The target is a BolA-like protein from a eukaryote, and the binder is an antibody Fv made of a heavy chain (HC) and a light chain (LC).

Target sequence: MGVSKKVVEAALQSKLNPTFLSVLDTSGGCGASFMVEIASAAFEGKRLLERHRLVNAALADEMKEIHALSVTKALTPQQWQEQAQTSKTS

Starting binder, HC then LC: VH: QVQLVQSGAEVKKPGASVKVSCKASGYISANDEIHWVRQAPGQRLEWMGDIEIISGKTGYNQKFKGRVTITRDTSASTAYMELSSLRSEDTAVYYCARGDIFALDSWGQGTLVTVSS VL: DIVMTQSPLSLPVTPGEPASISCRSRQSLLDKYGIPTLAWYLQKPGQSPQLLIYKISNRFSGVPDRFSGSGSGTDFTLKISRVEAEDVGVYYCFQTQDGVGTFGGGTKLEIK

Predicted structure:
């Protein structure tokens, strides 16, 4: 049965208090797969693997019903602002 | 697609240092890590360390602790690996690779460093 | 460091036949929240390594579907359903579960 996008968003909002959050259902609306981009001060001082662990911990209950979770960005608010302003094509 | 181009081969004497550069052409992401991996002749791949591009935070294989320094220059899209107090057993091809915590999806061409008396 | 042990060290295979390569970690690559960092690389003769499989079982873009990965905990397997001549090289497993990377010892796949 999957999990609604709103439930995933609520859990991440509650546990990580993000300054940016984007959750995409990649299973065609079935709630079985999600892609997450997130910016949170909770990531400050943490290496990328630990940031992924924080996201997975925030979704521990929801992961019981989810087949796949892809965290494509897990940045601090400062890192989020910097990456948005310094994109480069070559 | 990101291409990684490394500096050229080097010949060094024992006790010297070497600094290998790794320039990324194409997309540069703040989420990227640059890893350094070496391979002695006929031997397996050996992970040396990594650097997060946006933060500059590093991790090192303890085997090389004190001798390896990994840095980056984000304005030049270039990472560096410096290995000091060279020994003959440091003769190897040194690779840089780009990726995230899951996978190293782009690899440089390798830089041969030869350490001989 | 998490020691990674591969077997076999050398794997001669007749073209068209399957191949299976084992990788075992000395300690579990699972944590409470199960973030899998196990990946497989191929180094063809004279080339830099190239990514085949990440997160235990995900094929990287452009990798043929004859390659598959599986496993959990301490035991991981790379399978090639039908070996082709272009598959010759040395296969490595790799992990970064505790922030320090380690490669397995490699498995040299050869055509008989």
């Amino acid at each position: 049965m999957g999990v609604s996008k709103k439930v995933v968003e609520a859990a991440l909002q509650s546990k990580l208090n993000p300054t940016f959050l984007s959750v995409l259902d990649t299973s065609g609306g079935c709630g079985a797969s999600f892609m997450v981009e997130i910016a949170s001060a909770a990531f400050e001082g943490k290496r990328l693997l630990e940031r992924h662990r924080l996201v997975n911990a925030a979704l521990a209950d929801e992961m019981k019903e989810i087949h796949a979770l892809s965290v494509t960005k897990a940045l601090t608010p400062q890192q989020w602002q910097e990456q948005a302003q310094t994109s480069k094509t070559s | 697609q990101v291409q990684l181009v490394q500096s050229g081969a080097e010949v060094k004497k024992p006790g010297a240092s070497v600094k290998v550069s790794c320039k990324a052409s194409g997309y540069i992401s703040a989420n990227d890590e640059i890893h350094w991996v070496r391979q002695a002749p006929g031997q397996r791949l050996e992970w040396m360390g990594d650097i997060e591009i946006i933060s500059g935070k590093t991790g090192y294989n303890q085997k090389f602790k004190g001798r390896v320094t990994i840095t980056r220059d984000t304005s030049a899209s270039t990472a560096y690996m410096e290995l000091s107090s060279l020994r003959s057993e440091d003769t190897a091809v040194y690779y840089c690779a780009r990726g995230d915590i899951f996978a190293l999806d782009s690899w440089g061409q390798g830089t041969l460093v030869t350490v001989s008396s | 460091d998490i020691v990674m042990t591969q077997s076999p060290l050398s794997l001669p295979v007749t073209p068209g036949e399957p191949a299976s390569i084992s990788c075992r970690s000395r300690q579990s690559l699972l944590d409470k929240y199960g973030i899998p960092t196990l990946a497989w690389y191929l180094q063809k003769p004279g080339q830099s390594p190239q990514l085949l499989i990440y997160k235990i079982s995900n094929r990287f873009s452009g990798v043929p579907d004859r390659f598959s990965g599986s496993g959990s905990g301490t035991d991981f397997t790379l399978k090639i359903s039908r070996v082709e001549a272009e598959d010759v090289g040395v296969y490595y497993c790799f992990q970064t579960q505790d922030g320090v990377g380690t490669f397995g010892g490699g498995t040299k796949l050869e055509i008989k």

Residues are numbered sequentially along each chain as shown. The site poses a mixed chemical problem. A target helix offers Leu48, Leu49 and His52, with Arg53, Asn56 and Ala57 further along. Arg47 sits in the loop before it, Lys73 and Leu75 lie on a nearby strand, and Gln79 belongs to another helix. A binder has to cover the leucines while answering the positive charge around them.

The starting binder meets Arg47 with salt bridges from HC Glu33, Asp50 and Glu52, and Arg53 with one from LC Asp31. HC Ile101 and LC Ile35 supply apolar contact along the helix, HC Phe102 rests against His52, and HC Ile54 covers Gln79.

Structures and outcomes alike are computed, not measured: every effect reported here rests on how a structure prediction model scores the interface. Whether any of these designs binds is unknown. Each trial modifies the current template, and a substitution is carried forward only when the prediction favors it.

## Trial 1: HC Ile54 to Lys, HC Phe102 to Leu

With HC Ile54 to Lys and HC Phe102 to Leu together, the binder likely ranks below the template, so the template stands. In the template, Ile54 in CDR-H2 lies against target Gln79, and Phe102 in CDR-H3 against target His52. The model gives no dependable placement for either new side chain. Lys54 puts a charge where an apolar group sat, and Leu102 gives up an aromatic ring, which may both be unhelpful; the pair cannot be separated.

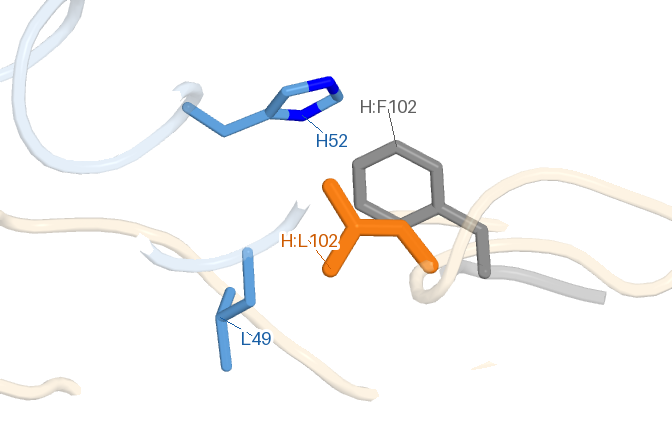
HC Phe102 to Leu, with the old side chain in gray, the new one in orange, and target Leu49 and His52 in blue. The close-ups each come from a single predicted structure, whose polar contacts are dashed; the description keeps to bonds found in a majority of the models.

## Trial 2: HC Ile54 to Asn

Entry for the HC Ile54 to Asn variant. Predicted verdict: a severely impaired binder, and the template is kept. This substitution tests position 54 alone. Ile54 covers target Gln79, while the pose of Asn54 is too uncertain to read. Asn is more polar than Ile, so the likely cost is apolar contact at this edge of the site.

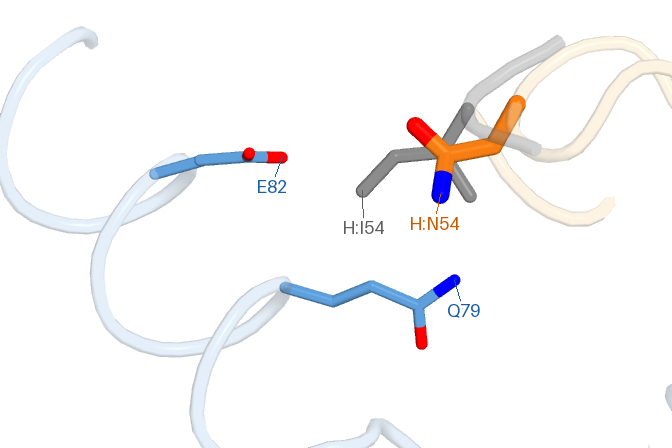
HC Ile54 to Asn, shown with target Gln79 and Glu82.

## Trial 3: HC Ile101 to Glu

In the event of HC Ile101 to Glu, affinity for the target will probably decrease, and the template does not change. Ile101, in CDR-H3, touches target Leu48, Leu49 and His52. The model cannot place Glu101 reliably. A charged side chain is probably a poor partner for the two leucines, even with arginines elsewhere in the site.

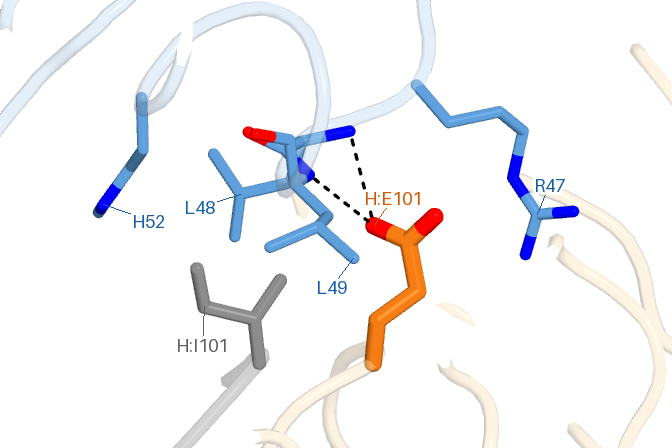
HC Ile101 to Glu, shown with target Arg47, Leu48, Leu49 and His52.

## Trial 4: HC Glu52 to Lys, LC Gln97 to Asn

With HC Glu52 to Lys and LC Gln97 to Asn, the binder likely ranks far below the template, which is retained. Glu52, in CDR-H2, forms a salt bridge with target Arg47, packs against Arg47 and Leu48, and its side chain hydrogen-bonds to the backbone of Leu48. LC Gln97 bonds to target Arg53 through its own backbone. Neither replacement has a trustworthy pose. Lys52 would set positive charge against Arg47, a plausible source of loss, but the share due to Asn97 is unknown.

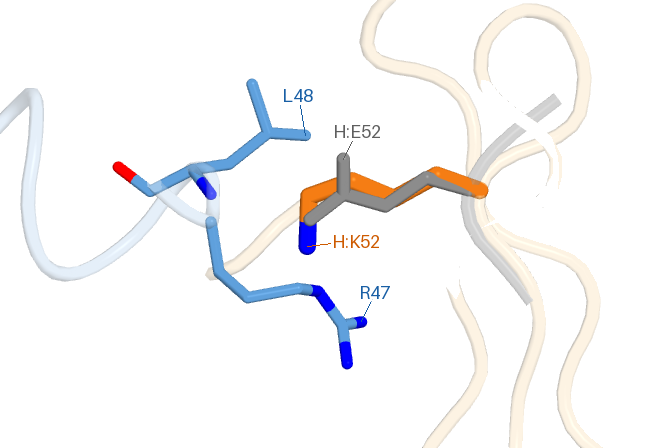
HC Glu52 to Lys, with the variant laid onto the earlier design's pose beside target Arg47 and Leu48.

## Trial 5: HC Asn31 to Ile, LC Ile35 to Ser

Entry for the variant with HC Asn31 to Ile and LC Ile35 to Ser. Predicted verdict: a severely impaired binder; the template remains in use. HC Asn31, in CDR-H1, makes only light contact with target Leu48, Thr72, Lys73 and Leu75. LC Ile35, in CDR-L1, packs more firmly against Leu49, His52, Arg53 and Asn56. The new contacts cannot be read with confidence. Ser is smaller and more polar than Ile, so lost apolar cover on the helix may contribute, though the trial does not isolate it.

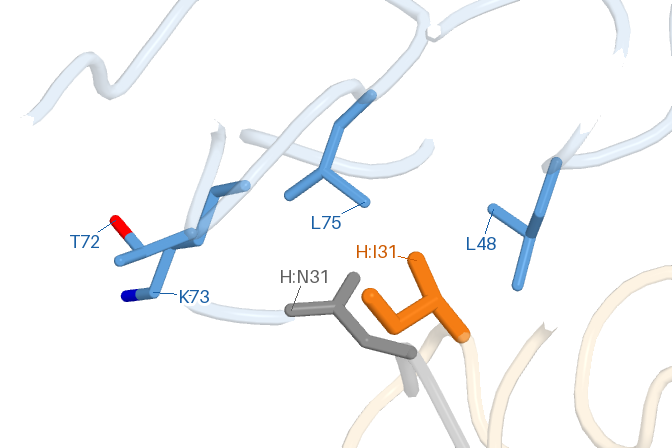
HC Asn31 to Ile, shown with target Leu48, Thr72, Lys73 and Leu75.

## Trial 6: HC Ile54 to His

In the event of HC Ile54 to His, affinity for the target will probably decrease, and the template is unchanged. As before, Ile54 covers target Gln79, and the replacement has no settled pose. His is bulkier than Asn and aromatic, yet still more polar than Ile. Together with trial 2, this suggests that position 54 favors an apolar side chain.

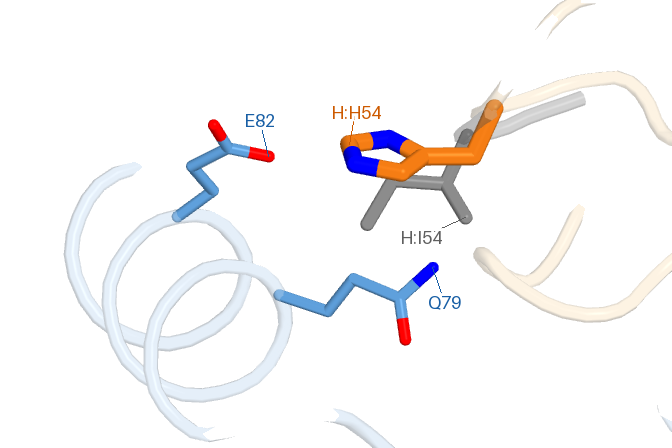
HC Ile54 to His, shown with target Gln79 and Glu82.

## Trial 7: LC Gly99 to Asp

With LC Gly99 to Asp, the binder likely ranks above the template, and Asp99 is carried forward. Gly99, in CDR-L3, only grazes target Leu49; Asp99 packs against it. Elsewhere, the side chain of HC Asn31 gains a hydrogen bond to the backbone of target Val71, while HC Thr58 loses its backbone bond to Arg47. The added negative charge may suit this arginine-rich surface, although no new salt bridge appears in the model.

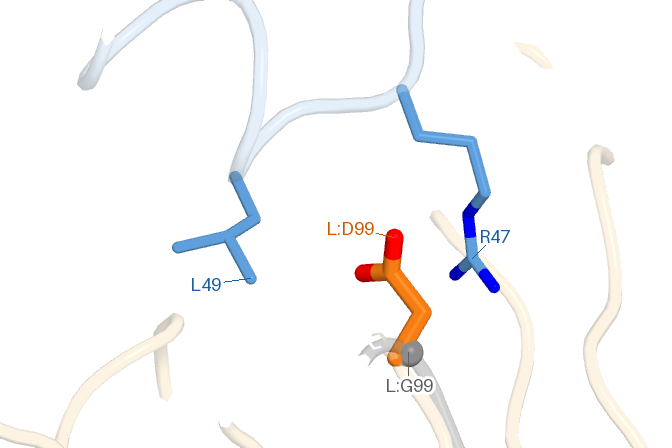
LC Gly99 to Asp, shown with target Arg47 and Leu49.

## Trial 8: LC Lys55 to Ile

Entry for the LC Lys55 to Ile variant. Predicted verdict: a severely impaired binder, so the template with Asp99 stands. Lys55, in CDR-L2, has only a slight contact with target Leu69, and Ile55 cannot be placed confidently. An apolar side chain might seem a natural neighbor for a leucine, yet the prediction falls sharply. The contacts do not explain why.

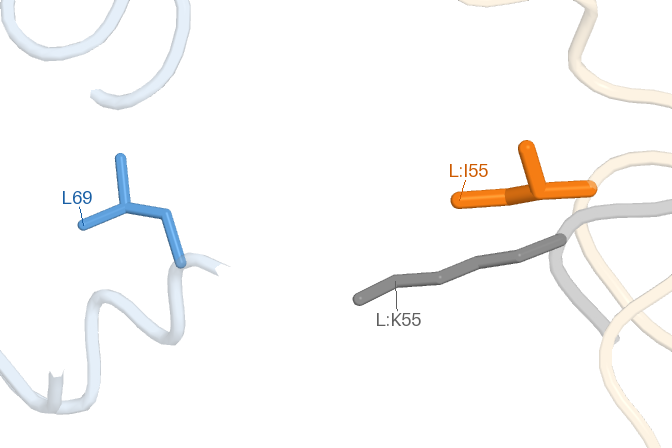
LC Lys55 to Ile, with the variant laid onto the earlier design's pose beside target Leu69.

## Trial 9: HC Ile101 to Val

In the event of HC Ile101 to Val, affinity for the target will probably stay put; the substitution is not carried forward. Val101 keeps its packing on target Leu48 and Leu49 but drops His52, which HC Phe102 now covers. On the light chain, Thr37 gains contact with Leu49 as Ile35 loses it. Val is smaller than Ile but equally free of charge and polar groups, which probably explains why it is tolerated where Glu is not.

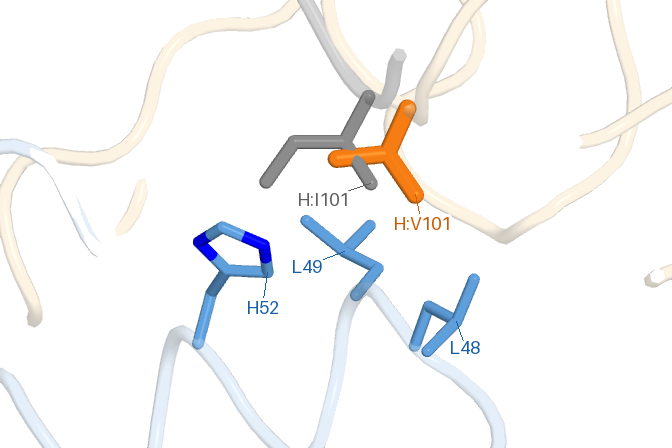
HC Ile101 to Val, shown with target Leu48, Leu49 and His52.

## Trial 10: LC Pro36 to Ala

With LC Pro36 to Ala, the binder likely ranks far above the template, and Ala36 joins Asp99 in the new one. Position 36, in CDR-L1, has no steady target contact before or after. The visible changes are on the heavy chain: Asn31 packs against target Lys73 and its side chain bonds to the backbone of Ala74, while Phe102 packs against His52. Any benefit therefore looks indirect, and the contacts do not show how it arises.

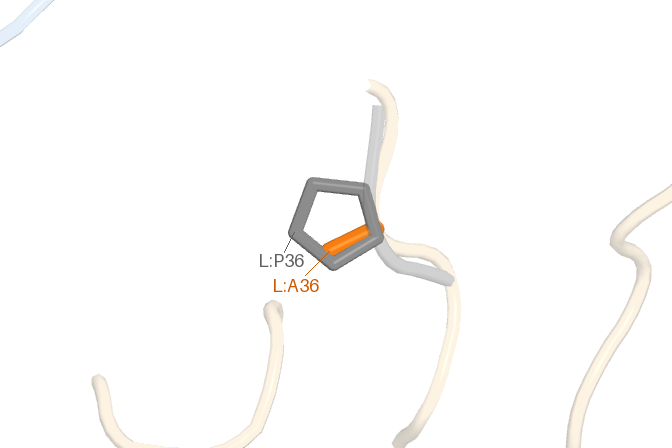
LC Pro36 to Ala, with no target residue close enough to be drawn.

## Trial 11: HC Ile54 to Ala, HC Ile101 to Thr

Entry for the variant with HC Ile54 to Ala and HC Ile101 to Thr. Predicted verdict: a severely impaired binder, and the template is kept. Ala54 still packs against target Gln79. Thr101 holds Leu49 but loses Leu48 and His52. HC Asn31 also loses side-chain bonds to the backbones of Val71 and Thr72, and HC Glu33 its packing on Leu48; LC Ile35 gains Asn56. Thr is more polar than Ile or Val, which may weaken the leucine contact, but the smaller Ala54 could matter too.

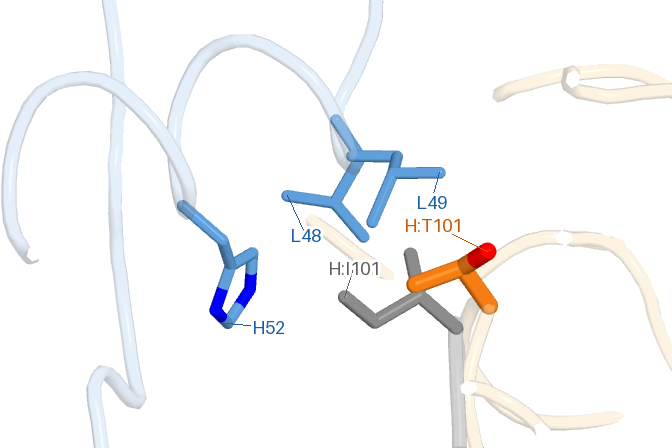
HC Ile101 to Thr, shown with target Leu48, Leu49 and His52.

## Trial 12: LC Thr96 to Ser

In the event of LC Thr96 to Ser, affinity for the target will probably decrease by a large margin, and the template stands. Both Thr96 and Ser96, in CDR-L3, make the same faint contact with target Leu49. At a distance, HC Asn31 loses Lys73 and its bond to the Ala74 backbone, and HC Glu33 loses Leu48. Ser is slightly smaller than Thr, but nothing at this position accounts for so large an effect.

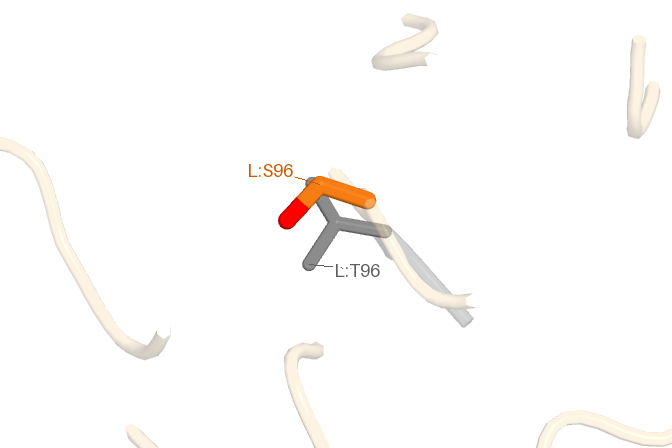
LC Thr96 to Ser, with no target residue close enough to be drawn.

## Trial 13: HC Ser55 to Asn, LC Tyr33 to Asp

With HC Ser55 to Asn and LC Tyr33 to Asp, the binder likely ranks alongside the template, and neither substitution is carried forward. LC Asp33 keeps the packing on target Arg53 and the backbone bond to Asn56, but gives up Ala57. HC Asn55 lightly touches Lys46, Arg51 and Gln79, where Ser55 touched only Gln79. A negative charge near Arg53 may offset the lost aromatic ring. The heavy-chain losses match those of trial 12, so they cannot by themselves explain that drop.

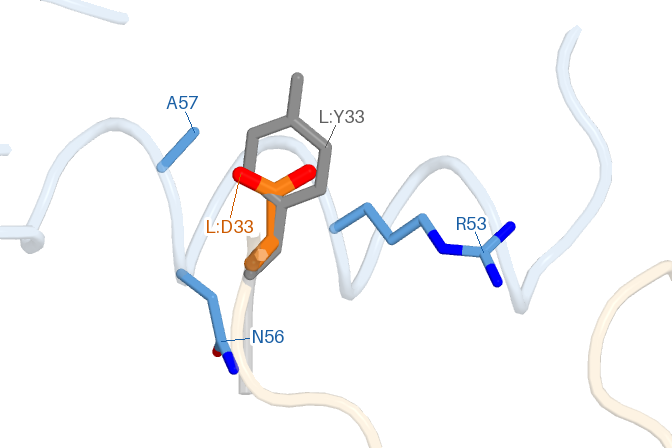
LC Tyr33 to Asp, shown with target Arg53, Asn56 and Ala57.

## Trial 14: HC Ala103 to Gly

Entry for the HC Ala103 to Gly variant. Predicted verdict: an impaired binder; the template is unchanged. Position 103, in CDR-H3, has no steady target contact with either residue. What changes is HC Glu52, which trades its salt bridge with target Arg47 for one with Arg51 and loses its contacts with Leu48. That shift may be part of the cost, though the contacts do not show how so small a substitution causes it.

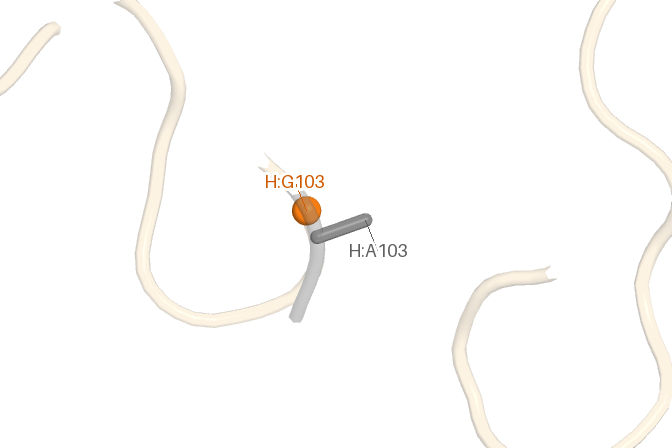
HC Ala103 to Gly, with no target residue close enough to be drawn.

## Trial 15: HC Glu52 to Asp

In the event of HC Glu52 to Asp, affinity for the target will probably decrease sharply, and the template is retained. Asp52 keeps every listed contact of Glu52: the Arg47 salt bridge, the packing on Arg47 and Leu48, and the bond to the Leu48 backbone. Losses appear elsewhere, at HC Asn31 with Lys73, HC Phe102 with His52, and the backbone bond from LC Gln97 to Arg53, while HC Lys57 gains Arg47. Asp is shorter than Glu, so the same charge may be held less favorably.

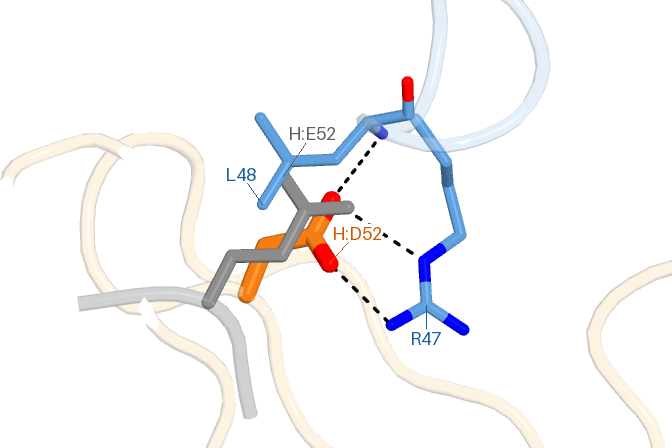
HC Glu52 to Asp, shown with target Arg47 and Leu48.

## Trial 16: HC Glu33 to Gln, HC Asp105 to Tyr

With HC Glu33 to Gln and HC Asp105 to Tyr, the binder likely ranks above the template, and both are carried forward. Glu33 packs against target Leu48 in the template, without a salt bridge there; Gln33 only brushes Arg47 and Leu48. Position 105, in CDR-H3, has no steady target contact either way. HC Ala30 gains Lys73 and HC Lys57 gains Arg47, while HC Asn31 loses Lys73 and the Ala74 backbone. Losing the charge at 33 may cost little here, but the gain cannot be assigned to either substitution.

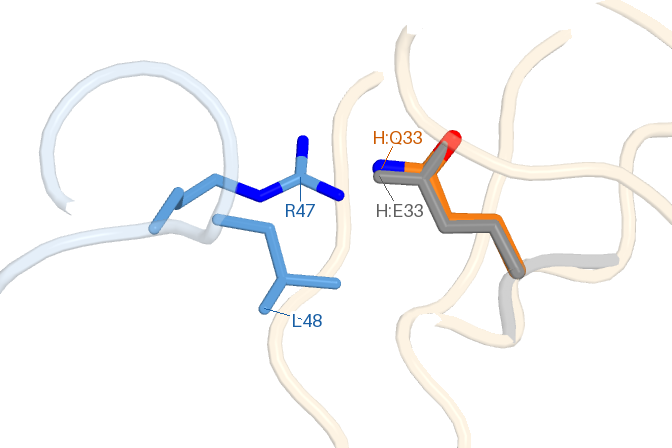
HC Glu33 to Gln, shown with target Arg47 and Leu48.

## What this target wants

The last template is the overall best, predicted to be far better than the starting binder. It combines LC Gly99 to Asp, LC Pro36 to Ala, HC Glu33 to Gln and HC Asp105 to Tyr.

Final binder, HC then LC: VH: QVQLVQSGAEVKKPGASVKVSCKASGYISANDQIHWVRQAPGQRLEWMGDIEIISGKTGYNQKFKGRVTITRDTSASTAYMELSSLRSEDTAVYYCARGDIFALYSWGQGTLVTVSS VL: DIVMTQSPLSLPVTPGEPASISCRSRQSLLDKYGIATLAWYLQKPGQSPQLLIYKISNRFSGVPDRFSGSGSGTDFTLKISRVEAEDVGVYYCFQTQDDVGTFGGGTKLEIK

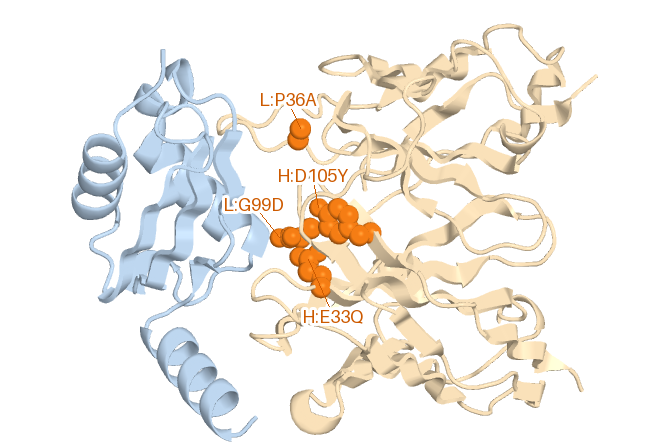
The whole final complex, with the target in pale blue, the binder in pale orange, and the side chains that differ from the start as orange spheres.

The predictions favor acidic side chains facing the arginines. HC Asp50 and Glu52 hold target Arg47, and LC Asp31 and Asp98 hold Arg53. At HC 52, both charge and length seem to matter: Asp does poorly alone, and Lys does poorly alongside a second change. Not every acid is needed, since Gln is accepted at HC 33 in a favorable pair. LC Asp99 helps while resting on Leu49.

The leucines and His52 call for apolar cover. HC 101 suits Ile or Val; Glu is unfavorable, and Thr is doubtful because it was tried only in a pair. LC Ile35 is best kept, though its replacement by Ser was also paired. HC 54, over Gln79, favors Ile over Asn or His, and Lys fares poorly in combination. Ala there keeps the contact, but its own effect is unresolved.

Residues with little or no contact still deserve care. The predictions favor keeping LC Lys55, LC Thr96 and HC Ala103, and they favor Ala over Pro at LC 36, all for reasons the contacts leave open. LC Tyr33 looks more flexible, since Asp is tolerated there alongside a change at HC 55. The main things to avoid are polar or charged groups in place of the heavy-chain isoleucines, and any change to HC Glu52.